# Nanobody variants against ribosome-binding factor A

The target is ribosome-binding factor A from Gammaproteobacteria.

Target sequence: MPRDYPRTRRVGEQIQRELAMLVREQIKDPRLGMTTVSAVQVSRDFSHAKVYVTVLGEPEVQRQSLQVLRRAAGFLRHELGRRMLIRTVPELHFVYDESIERGSRLSDLIEQAVTEDKARHRD

Starting nanobody, numbered sequentially along its chain: QLQLVESGGGLVQPGGSLRLSCEASGFTVGSYNMYWYRQAPGKQRELVAFINRIGDTLYADSVKGRFTISRDNAKNTVYLQMNSLRPEDTAIYYCVTKEYGYEGSVSYWGKGTPVTVSS

Structure prediction before any mutation:
């Protein structure tokens, strides 16, 4: 299990709570599907926040919901600044919270897990 | 060594109830997002219920009001209480968790527990 740094973890959890409320209260776009914030991972320098979202529905609903959130990222970042006592609000990067990983970095994590499993079973 | 073991599936009459359990090892369920997925024959897997680390829950429309996800940290177990079951709830049910990092995530799946809702 990767270890979280206490400050980034705490700030990430606070952002998660505030974003959940802001999305529910302030994003009125009808294209936004049934959405919740699954996790917020803040970079070590606090400049970026990866916001994992879970969206229910067909793939098109998921894509539209992600587009809505991405278009609102600047607005949401500004509103976070008004609600939180932090000097610098991270830039928000919304991504799907899916069970199947996409992209090369997710593929690397899968290969690492498979490699560890194979080594364990060879004993 | 994340492992998830589902249990509690079986054959039940329409209108009946089942409680699925997911025992976790290698991590603490209270510190992770926990998911229930299901897959009916010939269909894609679908998210049924979700509980995140801070207690927010989400349910598919098809099960809202009938299914409840919960967890018991002392037993390191997640539950799916399924009431008012219908034939379309027939599926293999999977417990899932994820490890999140800034650069990506990894999903861990249990083996699944079959549920059949039939007369």
């Amino acid at each position: 299990m990767p270890r979280d740094y206490p400050r980034t973890r705490r700030v990430g959890e606070q952002i998660q709570r505030e974003l959940a409320m802001l999305v529910r209260e302030q994003i009125k776009d009808p294209r936004l599907g049934m959405t919740t914030v699954s996790a917020v991972q803040v970079s070590r320098d606090f400049s970026h926040a990866k916001v994992y979202v879970t969206v229910l529905g067909e793939p098109e609903v998921q894509r539209q919901s992600l587009q809505v959130l991405r278009r609102a990222a600047g607005f949401l970042r500004h509103e976070l600044g008004r609600r939180m006592l932090i000097r610098t609000v991270p830039e928000l990067h919304f991504v799907y919270d899916e069970s199947i990983e996409r992209g090369s970095r997710l593929s690397d994590l899968i290969e690492q897990a498979v490699t560890e499993d194979k080594a364990r079973h060879r004993d | 060594q994340l492992q998830l073991v589902e249990s509690g599936g079986g054959l039940v009459q329409p209108g009946g109830s089942l409680r699925l359990s997911c025992e976790a090892s290698g991590f603490t369920v209270g510190s992770y997002n926990m998911y229930w997925y299901r897959q009916a024959p010939g269909k894609q897997r679908e998210l049924v219920a979700f509980i995140n680390r801070i207690g927010d829950t989400l349910y598919a429309d098809s099960v809202k009001g009938r299914f409840t996800i919960s967890r018991d940290n002392a037993k390191n177990t997640v539950y799916l209480q399924m009431n008012s079951l219908r034939p379309e709830d027939t599926a293999i049910y999977y417990c899932v968790t994820k490890e999140y990092g800034y650069e990506g995530s990894v999903s861990y799946w249990g083996k699944g527990t079959p549920v059949t809702v039939s007369s």

All structures and binding effects described here, however plausible, are computed predictions rather than measurements.

## CDR3 and CDR2 against the target's strands

The first variant changes G to I at position 101 in the binder's CDR3, and it ranks lower than the starting design. The backbone of G101 hydrogen-bonds to target Y52, whereas the isoleucine variant cannot be placed reliably on the target. A bulky, branched side chain may fit this loop poorly. The starting design remains the template, meaning the best design so far, on which each variant is built and against which it is judged.

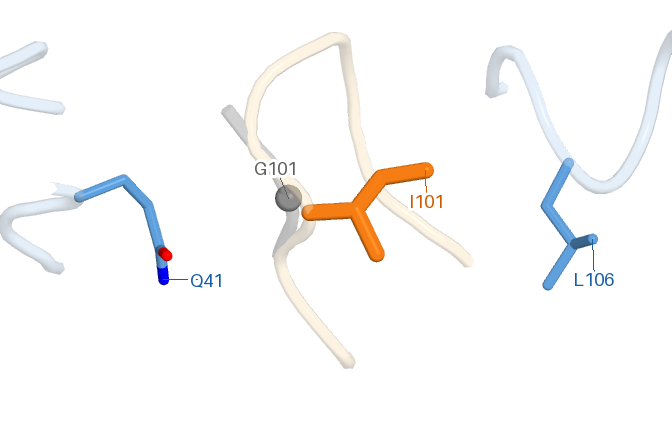
G to I at position 101, with the old residue in gray, the new one in orange, and target Q41 and L106 in blue. Here and below, any dashes link polar atoms that lie close in one sampled model; the discussion ignores those that don't recur across predictions.

Changing E to D at position 103, also in CDR3, leaves the ranking about level. E103 has no consistent partner, while the shorter aspartate forms a salt bridge with target K50. The binder shifts, and its G104 backbone gains a hydrogen bond to target Y52. These added contacts bring no clear predicted benefit, and E103 stays.

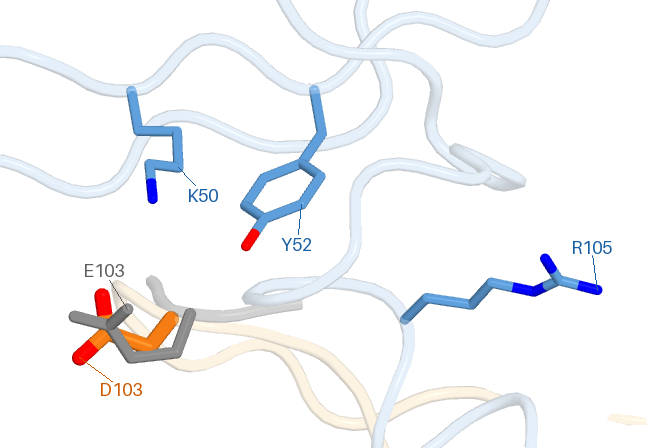
E to D at position 103, with target K50, Y52 and R105.

With F to L at position 50 in CDR2, the nanobody is predicted to bind more tightly. F50 rests against target T36 and S38. In an adjusted pose, leucine lies against target T36 and T54, while binder L58 gives up its contact with T54. The smaller, more flexible hydrophobic side chain may fit better among these strand threonines. This variant becomes the template.

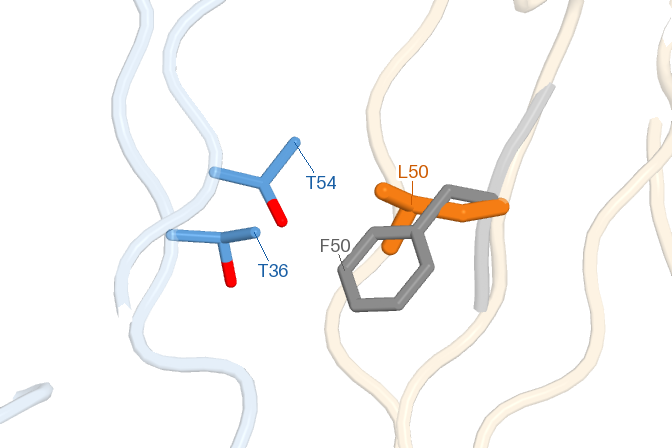
F to L at position 50, with target T36 and T54 and the old binder superimposed on the new pose.

## Along the CDR3 loop

The replacement Y to D at position 108, at the end of CDR3, ranks far lower. Y108 has no persistent target contact in this template, yet the aspartate variant has no dependable binding geometry. The contacts do not explain the drop, and Y108 is retained.

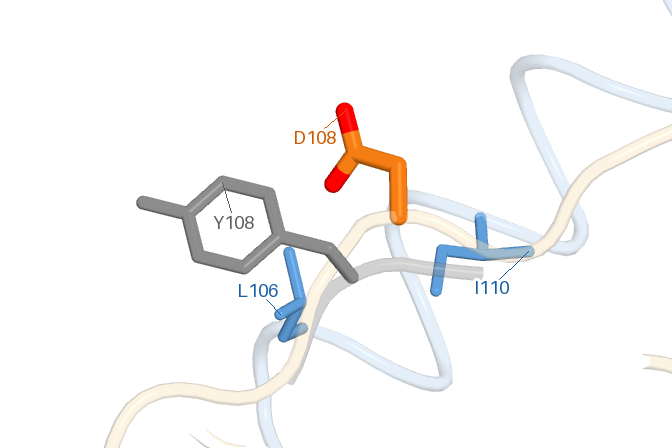
Y to D at position 108, superimposed on the template's pose, with target L106 and I110.

The modelled interface deteriorates sharply with Y to F at position 102. Binder Y102 lies across target Q41, V42, S43 and K50 and makes a backbone hydrogen bond to K50. Phenylalanine lacks only the hydroxyl, but the binder's placement becomes uncertain. The hydroxyl therefore seems to matter, although the contacts do not show why.

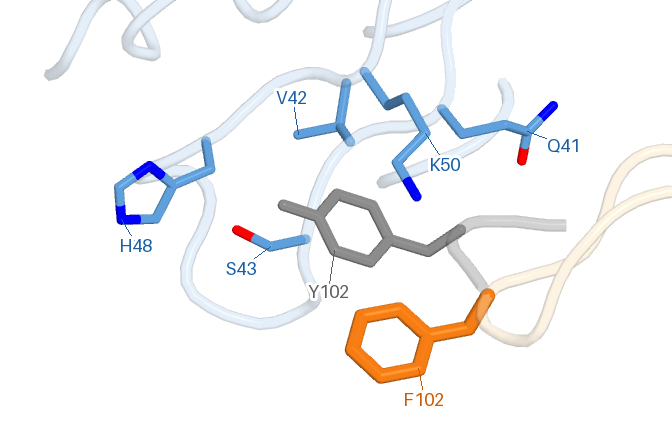
Y to F at position 102, superimposed on the template's pose, with target Q41, V42, S43, H48 and K50.

A variant with G to W at position 101 is predicted to bind much more weakly. Where glycine supports a backbone hydrogen bond to target Y52, tryptophan yields no trustworthy complex. Together with the isoleucine result, this suggests limited room for bulk.

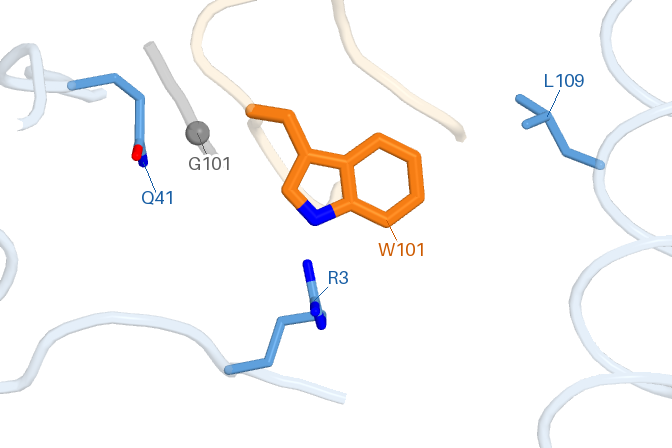
G to W at position 101, with target R3, Q41 and L109.

Changing Y to S at position 102 ranks far below the template. Serine has a hydroxyl but no ring to cover target Q41, V42, S43 and K50, and no convincing pose emerges. A small polar side chain is apparently not enough.

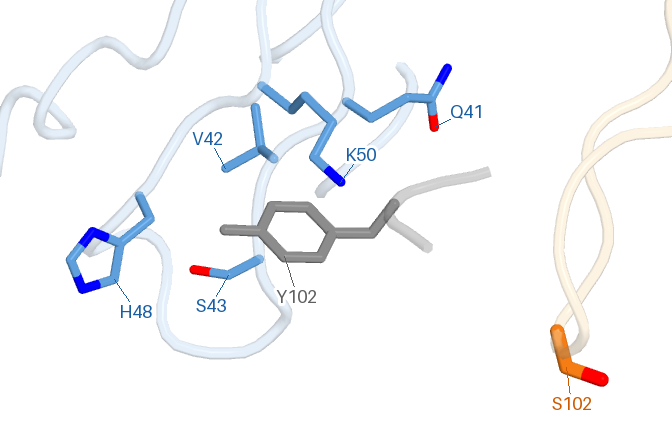
Y to S at position 102, superimposed on the template's pose, with target Q41, V42, S43, H48 and K50.

With G to S at position 101, the modelled interface improves. Serine preserves the backbone hydrogen bond to target Y52, the pose adjusts, and binder K98 comes to rest against target S99. Serine may restrain the loop more than glycine does while staying small enough to fit. S101 joins L50 in the template.

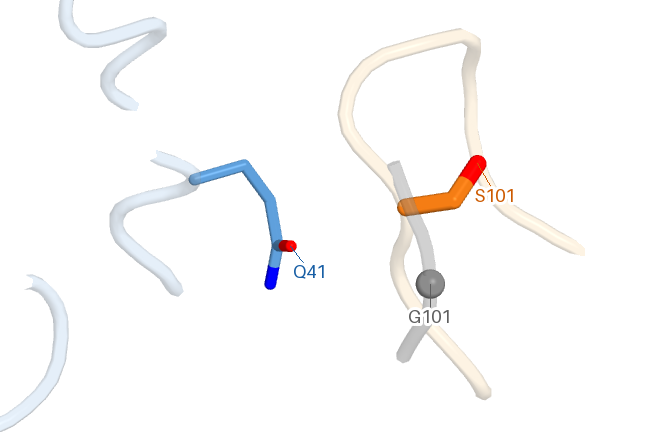
G to S at position 101, with target Q41.

The replacement S to N at position 107 greatly weakens predicted binding. Binder S107 hydrogen-bonds to target S99 and pairs backbone to backbone with target I100, both in a loop. Asparagine only grazes S99, and binder K98 loses its contact with that residue too. Binder R53 is no longer near the like charge of target R9, but any relief seems outweighed. The larger amide probably disrupts the close approach of the backbones.

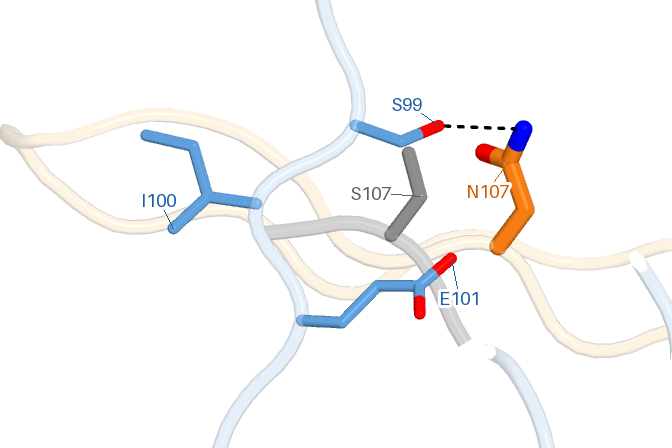
S to N at position 107, with target S99, I100 and E101.

Changing Y to L at position 108 ranks much lower. In the present template Y108 brushes target R102, whereas leucine finds no lasting partner. Binder E99 gains a contact with target M1. These modest differences do not account for so large a fall.

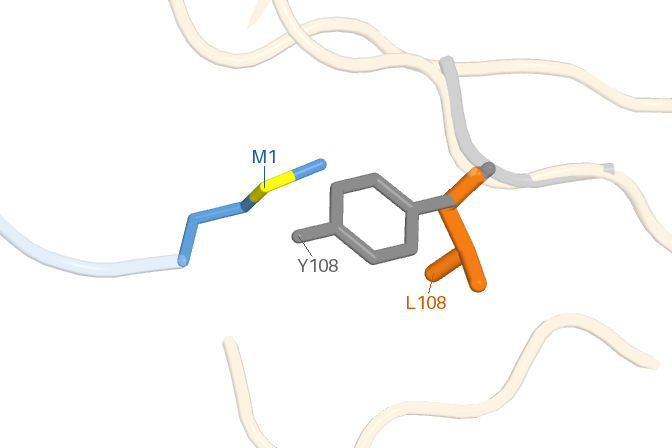
Y to L at position 108, with target M1 and the old binder superimposed on the new pose.

The variant with S to D at position 101 is predicted to bind more weakly. Both residues make the backbone hydrogen bond to target Y52, so the contacts offer no explanation. Aspartate's extra size or charge may be unwelcome, and serine stays.

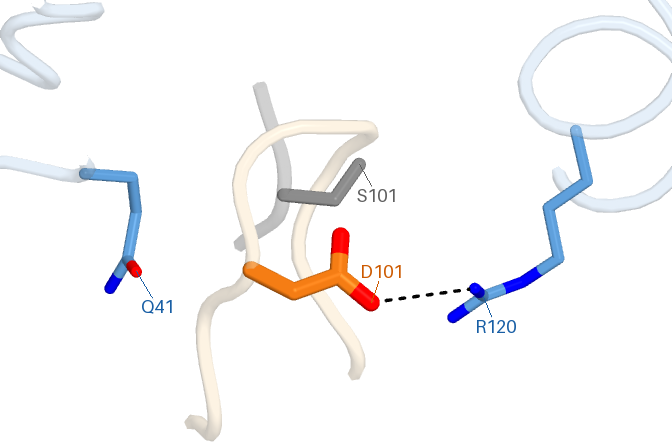
S to D at position 101, with target Q41 and R120.

With Y to L at position 102, the modelled interface deteriorates severely. Tyrosine's contacts with target Q41, V42, S43 and K50 give way to an unreliable placement. Since leucine, phenylalanine and serine all fare badly, this site appears to need the ring and hydroxyl together.

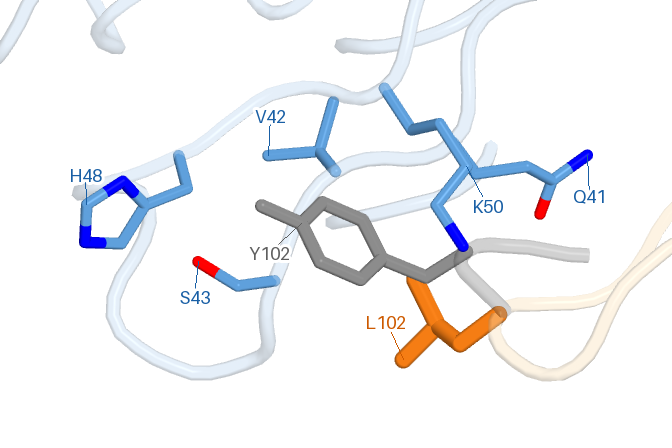
Y to L at position 102, with target Q41, V42, S43, H48 and K50.

## The edge of CDR2

Changing Y to R at position 59 makes little difference to the ranking. Either residue only skims target M34 and L56, although the pose moves and binder K98 loses its contact with target S99. A peripheral position plausibly tolerates a charge because it can remain in water. The template keeps Y59.

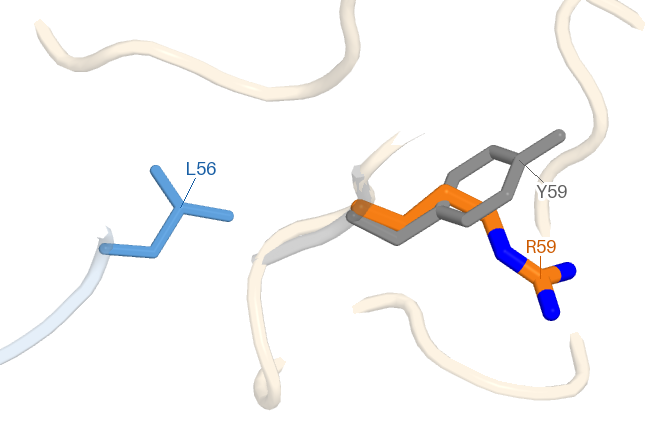
Y to R at position 59, with target L56 and the old binder superimposed on the new pose.

## CDR3 and the target loop from D97 to R102

The replacement Y to D at position 108, now made on the template containing S101, ranks higher. Tyrosine makes only glancing contact with target R102, while aspartate sits against it and forms a salt bridge. Binder S107 gains a hydrogen bond between its backbone and that of R102, and binder R53 is no longer close to the positive target R9. D108 is carried forward.

The same replacement ranks far lower on the earlier template, which differs only in having glycine at position 101. Serine there may position CDR3 so that the aspartate can reach the arginine. A replacement's effect can thus depend on the rest of its loop.

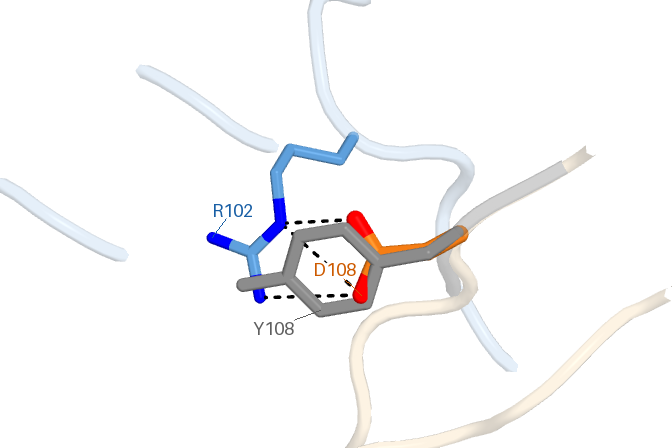
Y to D at position 108, with target R102 and the old binder superimposed on the new pose.

With K to S at position 98, the nanobody is predicted to bind far more weakly. Binder K98 forms a salt bridge with target D97 and leans on target S99, whereas the short, neutral serine scarcely reaches that loop. The pose changes: binder Y35 and Y37 meet target I100, and binder S107 bonds to the backbone of target S99. However, binder R45, S105 and V106 lose interactions with target E101, I100 and R102, respectively. The long, positive lysine seems to keep this whole region aligned.

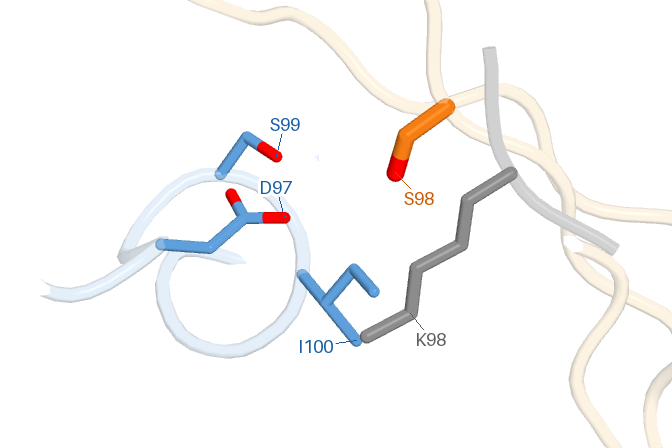
K to S at position 98, with target D97, S99 and I100.

Changing D to E at position 108 ranks far lower. Glutamate has the same charge but maintains neither the salt bridge nor the packing with target R102. Binder S107 also loses its hydrogen bond to target S99, though binder K98 gains packing against target D97. Side-chain length appears to matter here as well as charge.

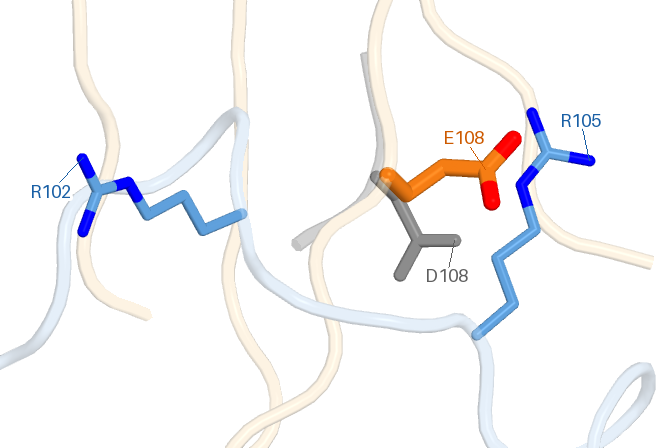
D to E at position 108, with target R102 and R105.

## Polar side chains in CDR1 and CDR3

The modelled interface deteriorates greatly with N to L at position 33 in CDR1. N33 hydrogen-bonds to the backbone of target S38. Leucine, similar in size, still touches S38, but its side chain cannot form that bond. Binder N52 also loses its hydrogen bond to the backbone of target V37, suggesting that this strand needs polar partners.

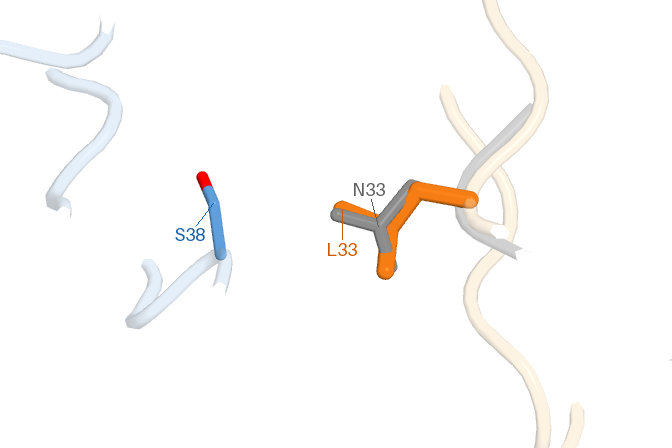
N to L at position 33, with target S38.

A variant with S to Y at position 105 in CDR3 is predicted to bind much more weakly. On the target, S105 hydrogen-bonds to D97, rests against S99 and pairs with the backbone of I100. Tyrosine instead lies against target Y52 and bonds to the backbone of target E98. Binder R45 loses its salt bridge with target E101, and binder R53 and K98 lose packing against target E13 and S99, respectively. The ring is probably too large for serine's close fit against the loop.

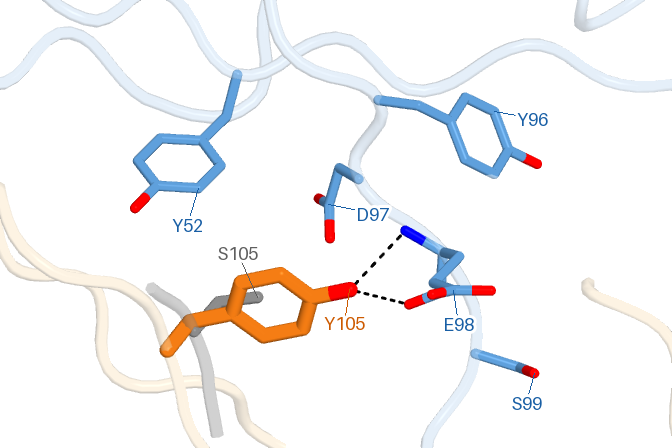
S to Y at position 105, with target Y52, Y96, D97, E98 and S99.

## The interface as a whole

The best design combines F to L at position 50, G to S at position 101 and Y to D at position 108. It ranks far higher than the start, and its interface is predicted with confidence.

Final sequence: QLQLVESGGGLVQPGGSLRLSCEASGFTVGSYNMYWYRQAPGKQRELVALINRIGDTLYADSVKGRFTISRDNAKNTVYLQMNSLRPEDTAIYYCVTKEYSYEGSVSDWGKGTPVTVSS

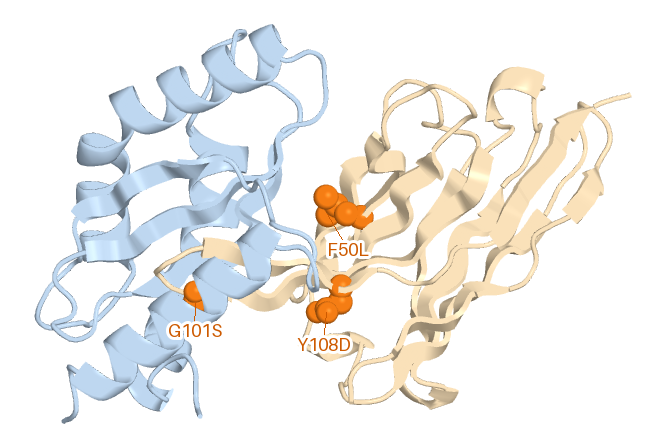
The final complex, with the target in pale blue, the binder in pale orange and the side chains that differ from the start as orange spheres.

Against the target's strands, the predictions favor asparagines at binder positions 33 and 52 to bond with the backbone, leucines at 50 and 58 for hydrophobic contact, and tyrosines at 100 and 102 to cover the surface around target Q41. Between those tyrosines, a small serine does best among the residues tried.

Along the target loop from D97 to R102, they favor close backbone pairing through serines at binder positions 105 and 107, supported by complementary charges. Binder K98 meets target D97, framework R45 meets target E101 and, with S101 in place, binder D108 meets target R102.

In the binder, the predictions argue against bulk or negative charge at 101, larger side chains at 105 and 107, a hydrophobic residue at 33 and loss of the lysine at 98. They also disfavor two seemingly conservative choices, phenylalanine at 102 and glutamate at 108.